Side-chain preferences of a minibinder against a UPF0235 protein

A leucine on the C-terminal helix of the target offered a greasy foothold beside a cluster of glutamates. It belonged to the UPF0235 protein EDD75_2105 from Thermoanaerobacteraceae, and the design facing it was a three-helix minibinder of 66 residues. All structures and effects on binding are a model's presumably reasonable guesses, and none was measured.

Target sequence: MAAPSDLANLFQADGDGVRFRVRVTPRAAKNAICGVVDTVLRVRIAAPPVEGRANEALLRYLSEVFRVPVRRLTILYGEGGREKTIRIAGLRPEEALEAVARVLPAKS

Starting binder: HHESDDAALRQMRREYRRERRRGAGDAQELFEAFVAQLMALRNEGPGSPALRRAERRFRRIIRRAQ

Co-folded model of the target and the binder:
């Protein structure tokens, strides 16, 4: 569930890596990327929104999706909010898009 | 996710990177064409009309740059 133009503008090159916006829904049944809306990655996280637990779970999940060590991921902005800006070191935009495409829900 | 889809994706990525390094056409336009190929492959599969249309768009950008 993502328009091609939203996908093409989701990831911005940032030095050797990329940065992107994510909106997190905590307390989910499982970790999942749900789609891209208005150039924001929609992510559900199976963790309570308590004392950084959701942030920790988010970064671990994204590490799995993008196939990079968790230490390469940084929350640049929005640590306390549902909408965050994430940076991934050492990843190209096309690689990041490929990763998201692998896990996006199937088109109905 | 099928293994043939993985091979097609790797080929598409290699071609995109080659043309990007070569400076073929407008960078944003080329990236958008790559994304269209990716989504067509994912949604419709290899050999689909959607993927062939996306591939033609990508090649048109490259040809205009020559």

That leucine, Leu97, formed a nonpolar patch with the target's Leu7, Ala8 and Ala101, covered by the binder's second helix. The binder's first helix faced target Glu94, Glu95 and Glu98. Each step altered the parent, meaning the best design so far, and was compared with it.

The first step changed phenylalanine 31 to methionine and glutamate 44 to histidine. As a result, predicted affinity increased greatly. Phe31 had touched target Ala8, Pro93, Glu94 and Leu97, whereas Met31 kept only Ala8 and Leu97. Position 44 made no lasting contact with either side chain. A flexible methionine may fit the patch better than a rigid ring, although neither replacement was tested alone. Both were carried forward.

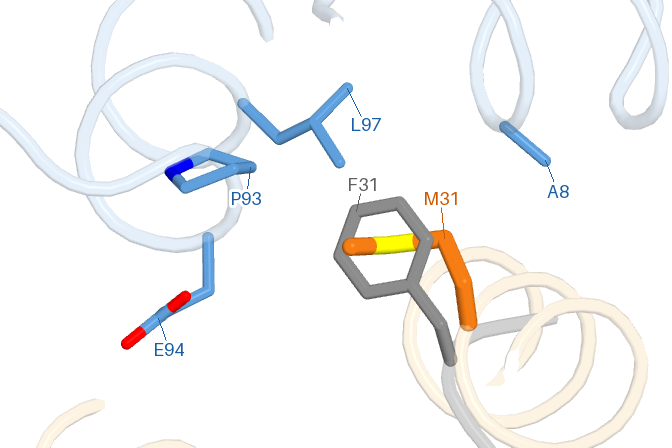
Phenylalanine 31 to methionine near target Ala8, Pro93, Glu94 and Leu97, with the old side chain gray, the new one orange and target residues blue. Dashes in these pictures mark polar contacts in a single prediction; the text follows the consensus of the predictions, so the two can differ.

Glutamate 3 to aspartate was then combined with methionine 31 to tyrosine. The computed effect on binding was strongly unfavorable. The binder could no longer be placed reliably on the target. Since Glu3 had held no stable contact, the likelier cause was a bulky, hydroxyl-bearing ring where methionine had met target Ala8 and Leu97.

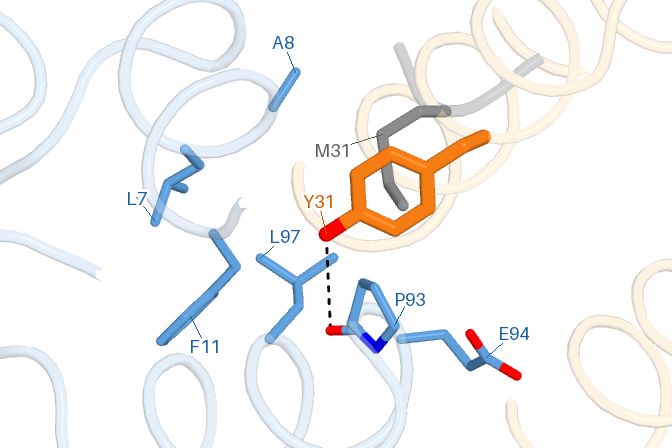
Methionine 31 to tyrosine near target Leu7, Ala8, Phe11 and Leu97.

Under the replacement of arginine 57 to glutamate, modelled affinity barely moved. This third-helix position did not engage the target before or after, which probably explains why a charge reversal was tolerated. The parent was retained.

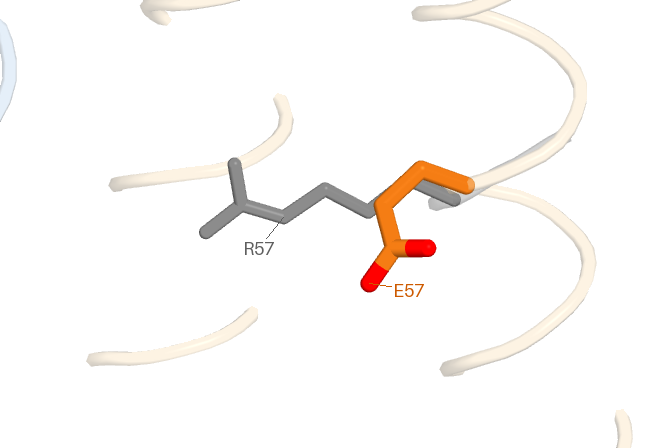
Arginine 57 to glutamate, with no target residue close enough to be drawn.

The tyrosine 16 to histidine variant looked, in the prediction, like a large setback. Histidine still rested against target Glu94 and even added a hydrogen bond to it. However, binder Arg17 lost its salt bridge to Glu94, and binder Arg13 shifted its packing from Glu98 to Glu95. The larger ring may have helped to organize these charged neighbors.

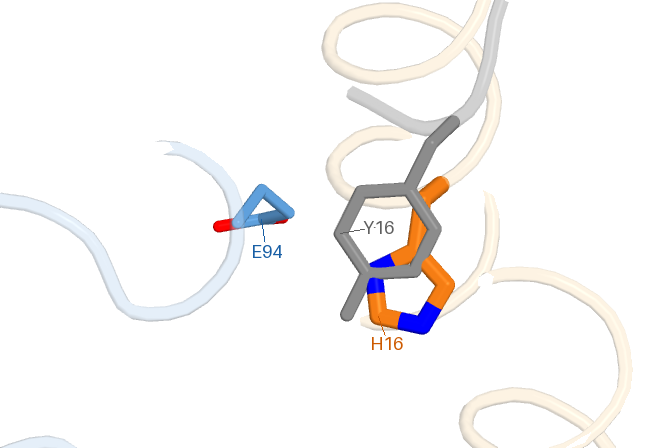
Tyrosine 16 to histidine beside target Glu94.

As a result of changing valine 35 to serine, predicted affinity decreased. Valine, in the second helix, had reached target Pro4, Leu7, Ala8 and Leu97, and serine lost both leucines. Minor contacts gained elsewhere evidently did not compensate for a small polar group in the middle of the nonpolar patch.

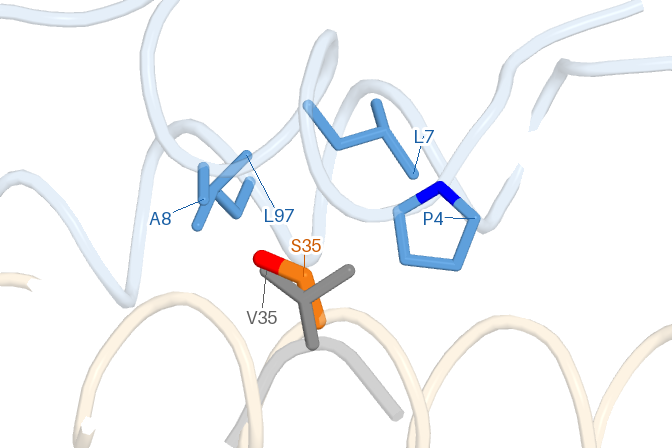
Valine 35 to serine among target Pro4, Leu7, Ala8 and Leu97.

For tyrosine 16 to isoleucine together with arginine 17 to leucine, the expected effect was markedly unfavorable. Ile16 still touched target Glu94, but Leu17 gave up the salt bridges to Glu94 and Glu95 and merely leaned on target Arg92. Binder Arg20 picked up a bridge to Glu94. Loss of the ring, the charge or both could have been responsible.

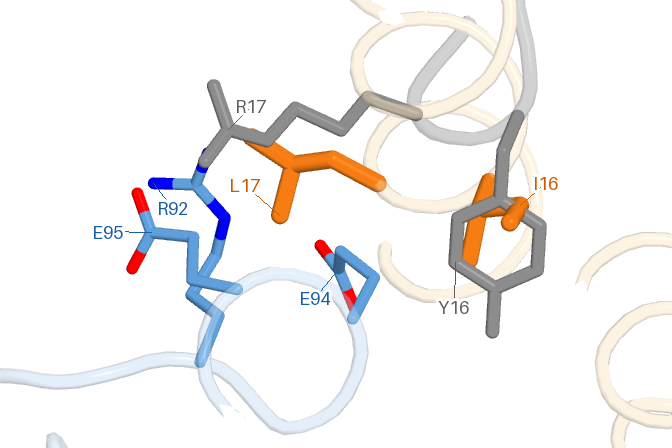
Tyrosine 16 to isoleucine and arginine 17 to leucine near target Arg92, Glu94 and Glu95.

Under arginine 17 to glutamate and arginine 42 to tyrosine, computed affinity moved sharply downward. Glu17 turned an awkward approach to target Arg92 into a salt bridge, but now faced the like charge of Glu94. At the far end of the interface, Tyr42 lay against target Ala101 and Arg102 without arginine's hydrogen bond to the Ala101 backbone. The two effects could not be separated.

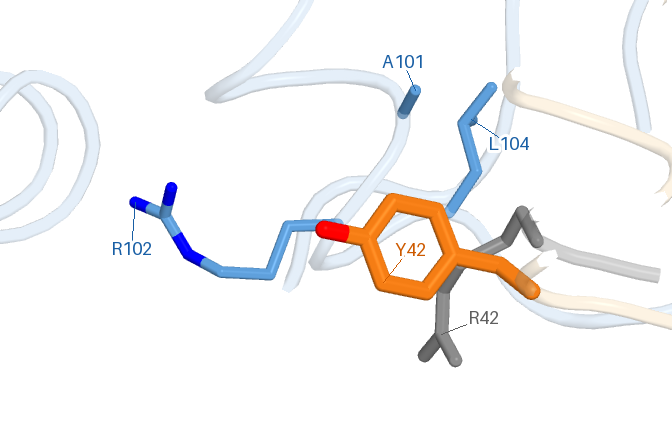
Arginine 42 to tyrosine near target Ala101, Arg102 and Leu104.

A variant carrying leucine 38 to lysine and arginine 42 to aspartate appeared far weaker in the model. No dependable binding arrangement emerged. Leu38 had covered target Leu97, Glu98 and Ala101, so lysine presumably brought charge into a largely nonpolar contact, while aspartate could not donate arginine's hydrogen bond to the backbone.

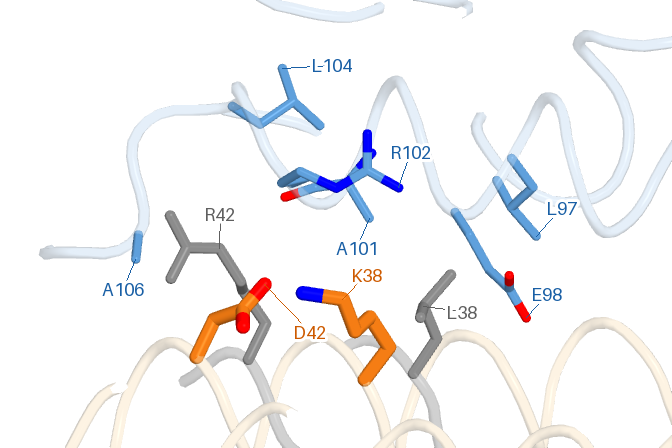
Leucine 38 to lysine and arginine 42 to aspartate near target Leu97, Glu98, Ala101 and Arg102.

The next step paired arginine 17 to tyrosine with methionine 39 to leucine, and predicted affinity consequently fell steeply. Tyr17 hydrogen-bonded to target Arg92 and touched Glu94, but could form neither of the former salt bridges. Leu39 kept target Leu7 and added Pro4. The lost charge seemed the more plausible cause, though it was not isolated.

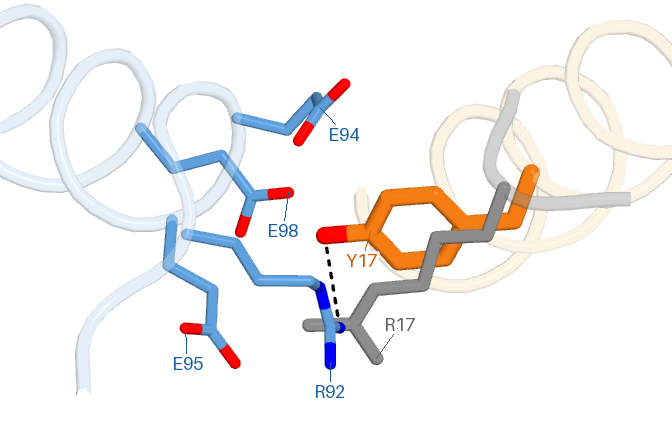
Arginine 17 to tyrosine near target Arg92, Glu94, Glu95 and Glu98.

The modelled effect of arginine 13 to lysine with leucine 38 to histidine was highly unfavorable. The position of the binder became uncertain, leaving no new contacts to interpret. Lysine preserved the charge with which Arg13 had bridged to target Glu98, but not its broad guanidinium group, and histidine placed a polar ring where leucine had met Leu97. Either might have unsettled the interface.

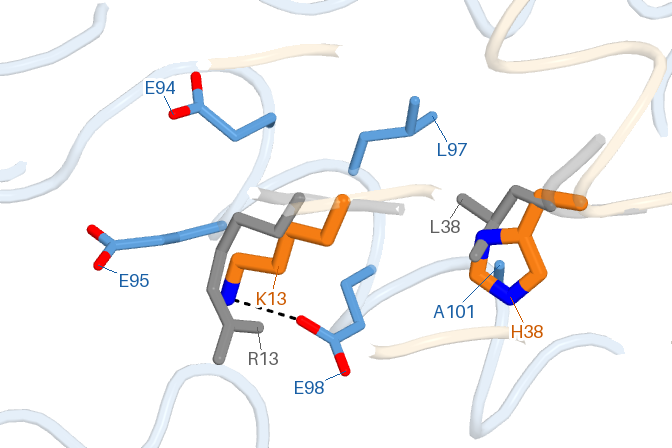
Arginine 13 to lysine and leucine 38 to histidine near target Glu94, Leu97, Glu98 and Ala101.

With methionine 31 to arginine, expected affinity moved downward. Arginine hydrogen-bonded to the backbone of target Ala8 but left Leu97, and binder Met39 lost its contact with Leu7. Together with the aromatic variants, this suggested that position 31 suited a side chain that was both flexible and nonpolar.

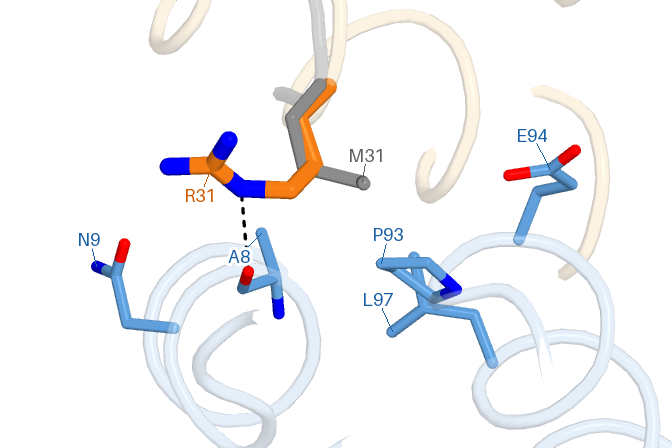
Methionine 31 to arginine near target Ala8, Asn9 and Leu97.

The combination of arginine 13 to tyrosine and methionine 39 to leucine looked much poorer by prediction. Tyr13 hydrogen-bonded to target Arg92 and Glu95, but the salt bridge to Glu98 disappeared, as did that between binder Arg17 and Glu95. Leu39 again touched target Pro4 and Leu7. Neutral hydrogen bonds may have been a poor exchange for charge pairing, although a cost from Leu39 could not be excluded.

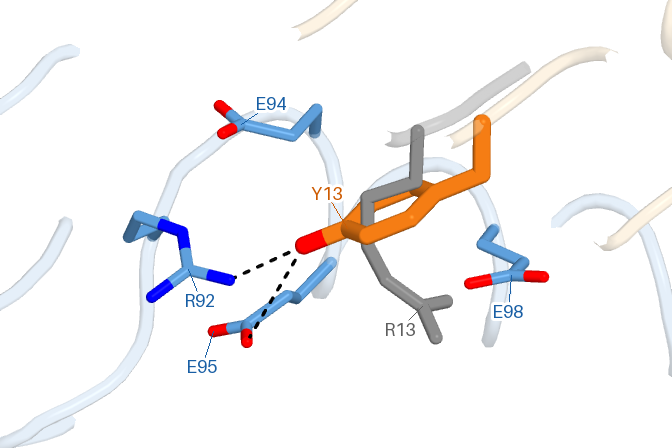
Arginine 13 to tyrosine near target Arg92, Glu94, Glu95 and Glu98.

As a result of the single replacement arginine 42 to glutamine, computed affinity decreased greatly. Glutamine still touched target Ala101 but made no hydrogen bond to its backbone. Arginine's reach and positive charge probably suit the exposed carbonyls near the end of this target helix.

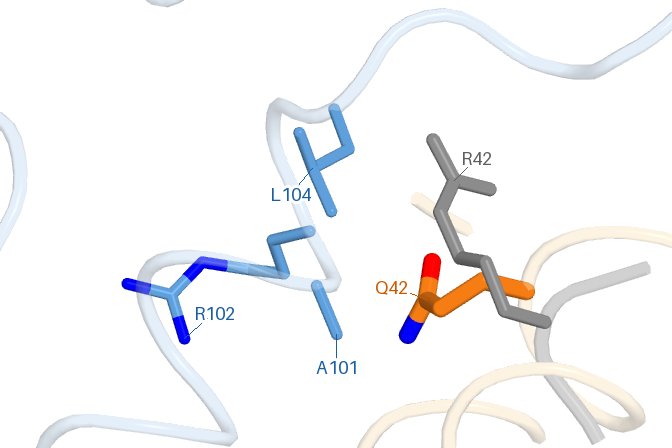
Arginine 42 to glutamine near target Ala101, Arg102 and Leu104.

For arginine 17 to histidine alongside methionine 39 to glutamate, the predicted effect was severely unfavorable. His17 exchanged the salt bridges for hydrogen bonds to target Arg92 and Glu94. Glu39 set a carboxylate against nonpolar target Pro4 and Leu7, and binder Leu38 lost touch with Glu98 and Ala101. Both halves of the interface may therefore have suffered.

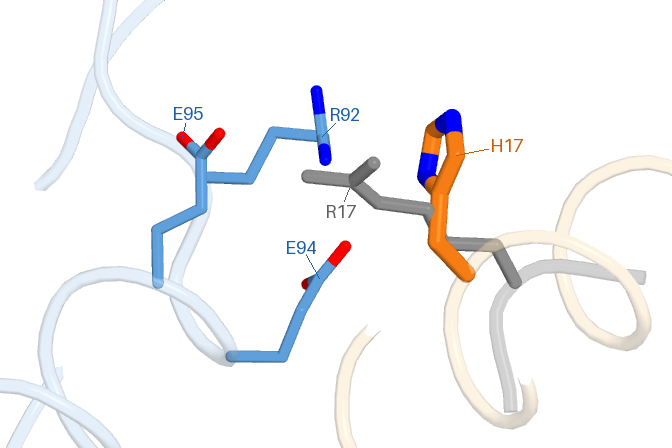
Arginine 17 to histidine near target Arg92, Glu94 and Glu95.

Under leucine 9 to alanine, modelled affinity moved upward. Alanine still touched target Glu98, and binder Arg10 gained a backbone hydrogen bond with that glutamate. Binder Arg13 added contact with target Glu95 and binder Met39 with Leu104, although Arg17 lost its bridge to Glu95. The smaller side chain may have let the first helix settle closer. This variant became the parent.

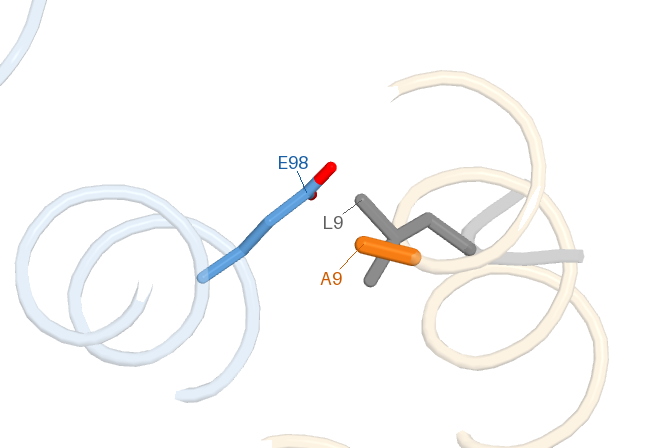
Leucine 9 to alanine beside target Glu98.

The methionine 39 to tyrosine variant looked like a loss in predicted binding. Tyrosine hydrogen-bonded to the backbone of target Ala2 but abandoned Leu7 and Leu104, and binder Arg42 lost its contact with Ala106. A peripheral hydrogen bond apparently did not repay the lost nonpolar packing, and the parent stood.

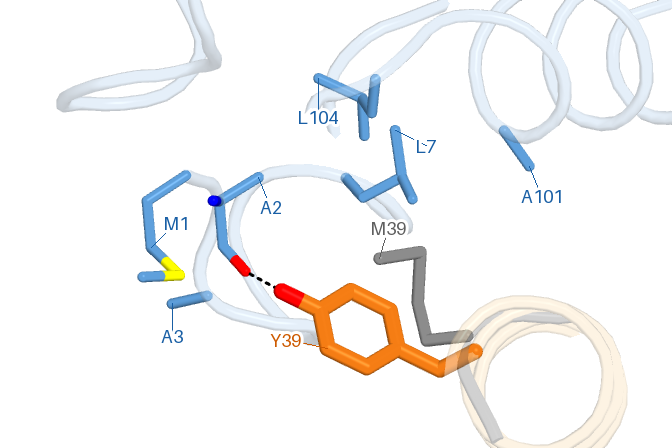
Methionine 39 to tyrosine near target Ala2, Leu7 and Leu104.

The best design thus carried leucine 9 to alanine, phenylalanine 31 to methionine and glutamate 44 to histidine. It was predicted to bind far better than the starting binder, with a confidently modelled interface.

Best design: HHESDDAAARQMRREYRRERRRGAGDAQELMEAFVAQLMALRNHGPGSPALRRAERRFRRIIRRAQ

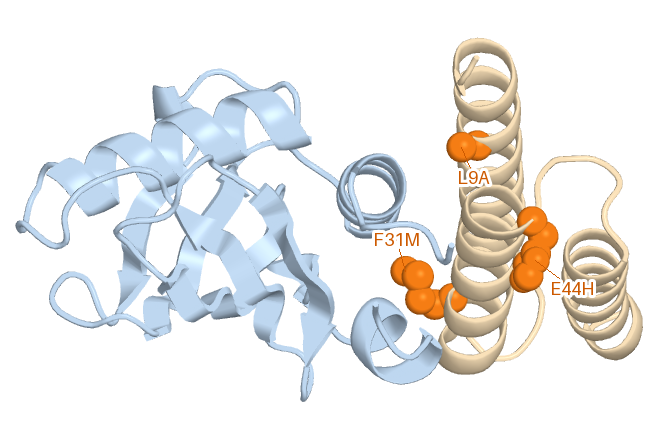
The whole final complex, with the target pale blue, the binder pale orange and side chains differing from the start as orange spheres.

Overall, the predictions favored nonpolar, non-aromatic side chains on the binder's second helix, with Met31, Val35, Leu38 and Met39 covering the patch around target Leu7, Ala8 and Leu97. At one end they favored binder Arg42, reaching the target backbone around Ala101 to Leu104. Opposite the target's glutamates they favored a small residue at binder position 9, tyrosine at 16 and arginines at 13 and 17, although these arginines, like Leu38, were only ever replaced in paired changes. They disfavored polar or bulky groups on the nonpolar patch, and new hydrogen bonds obtained at the expense of packing or salt bridges.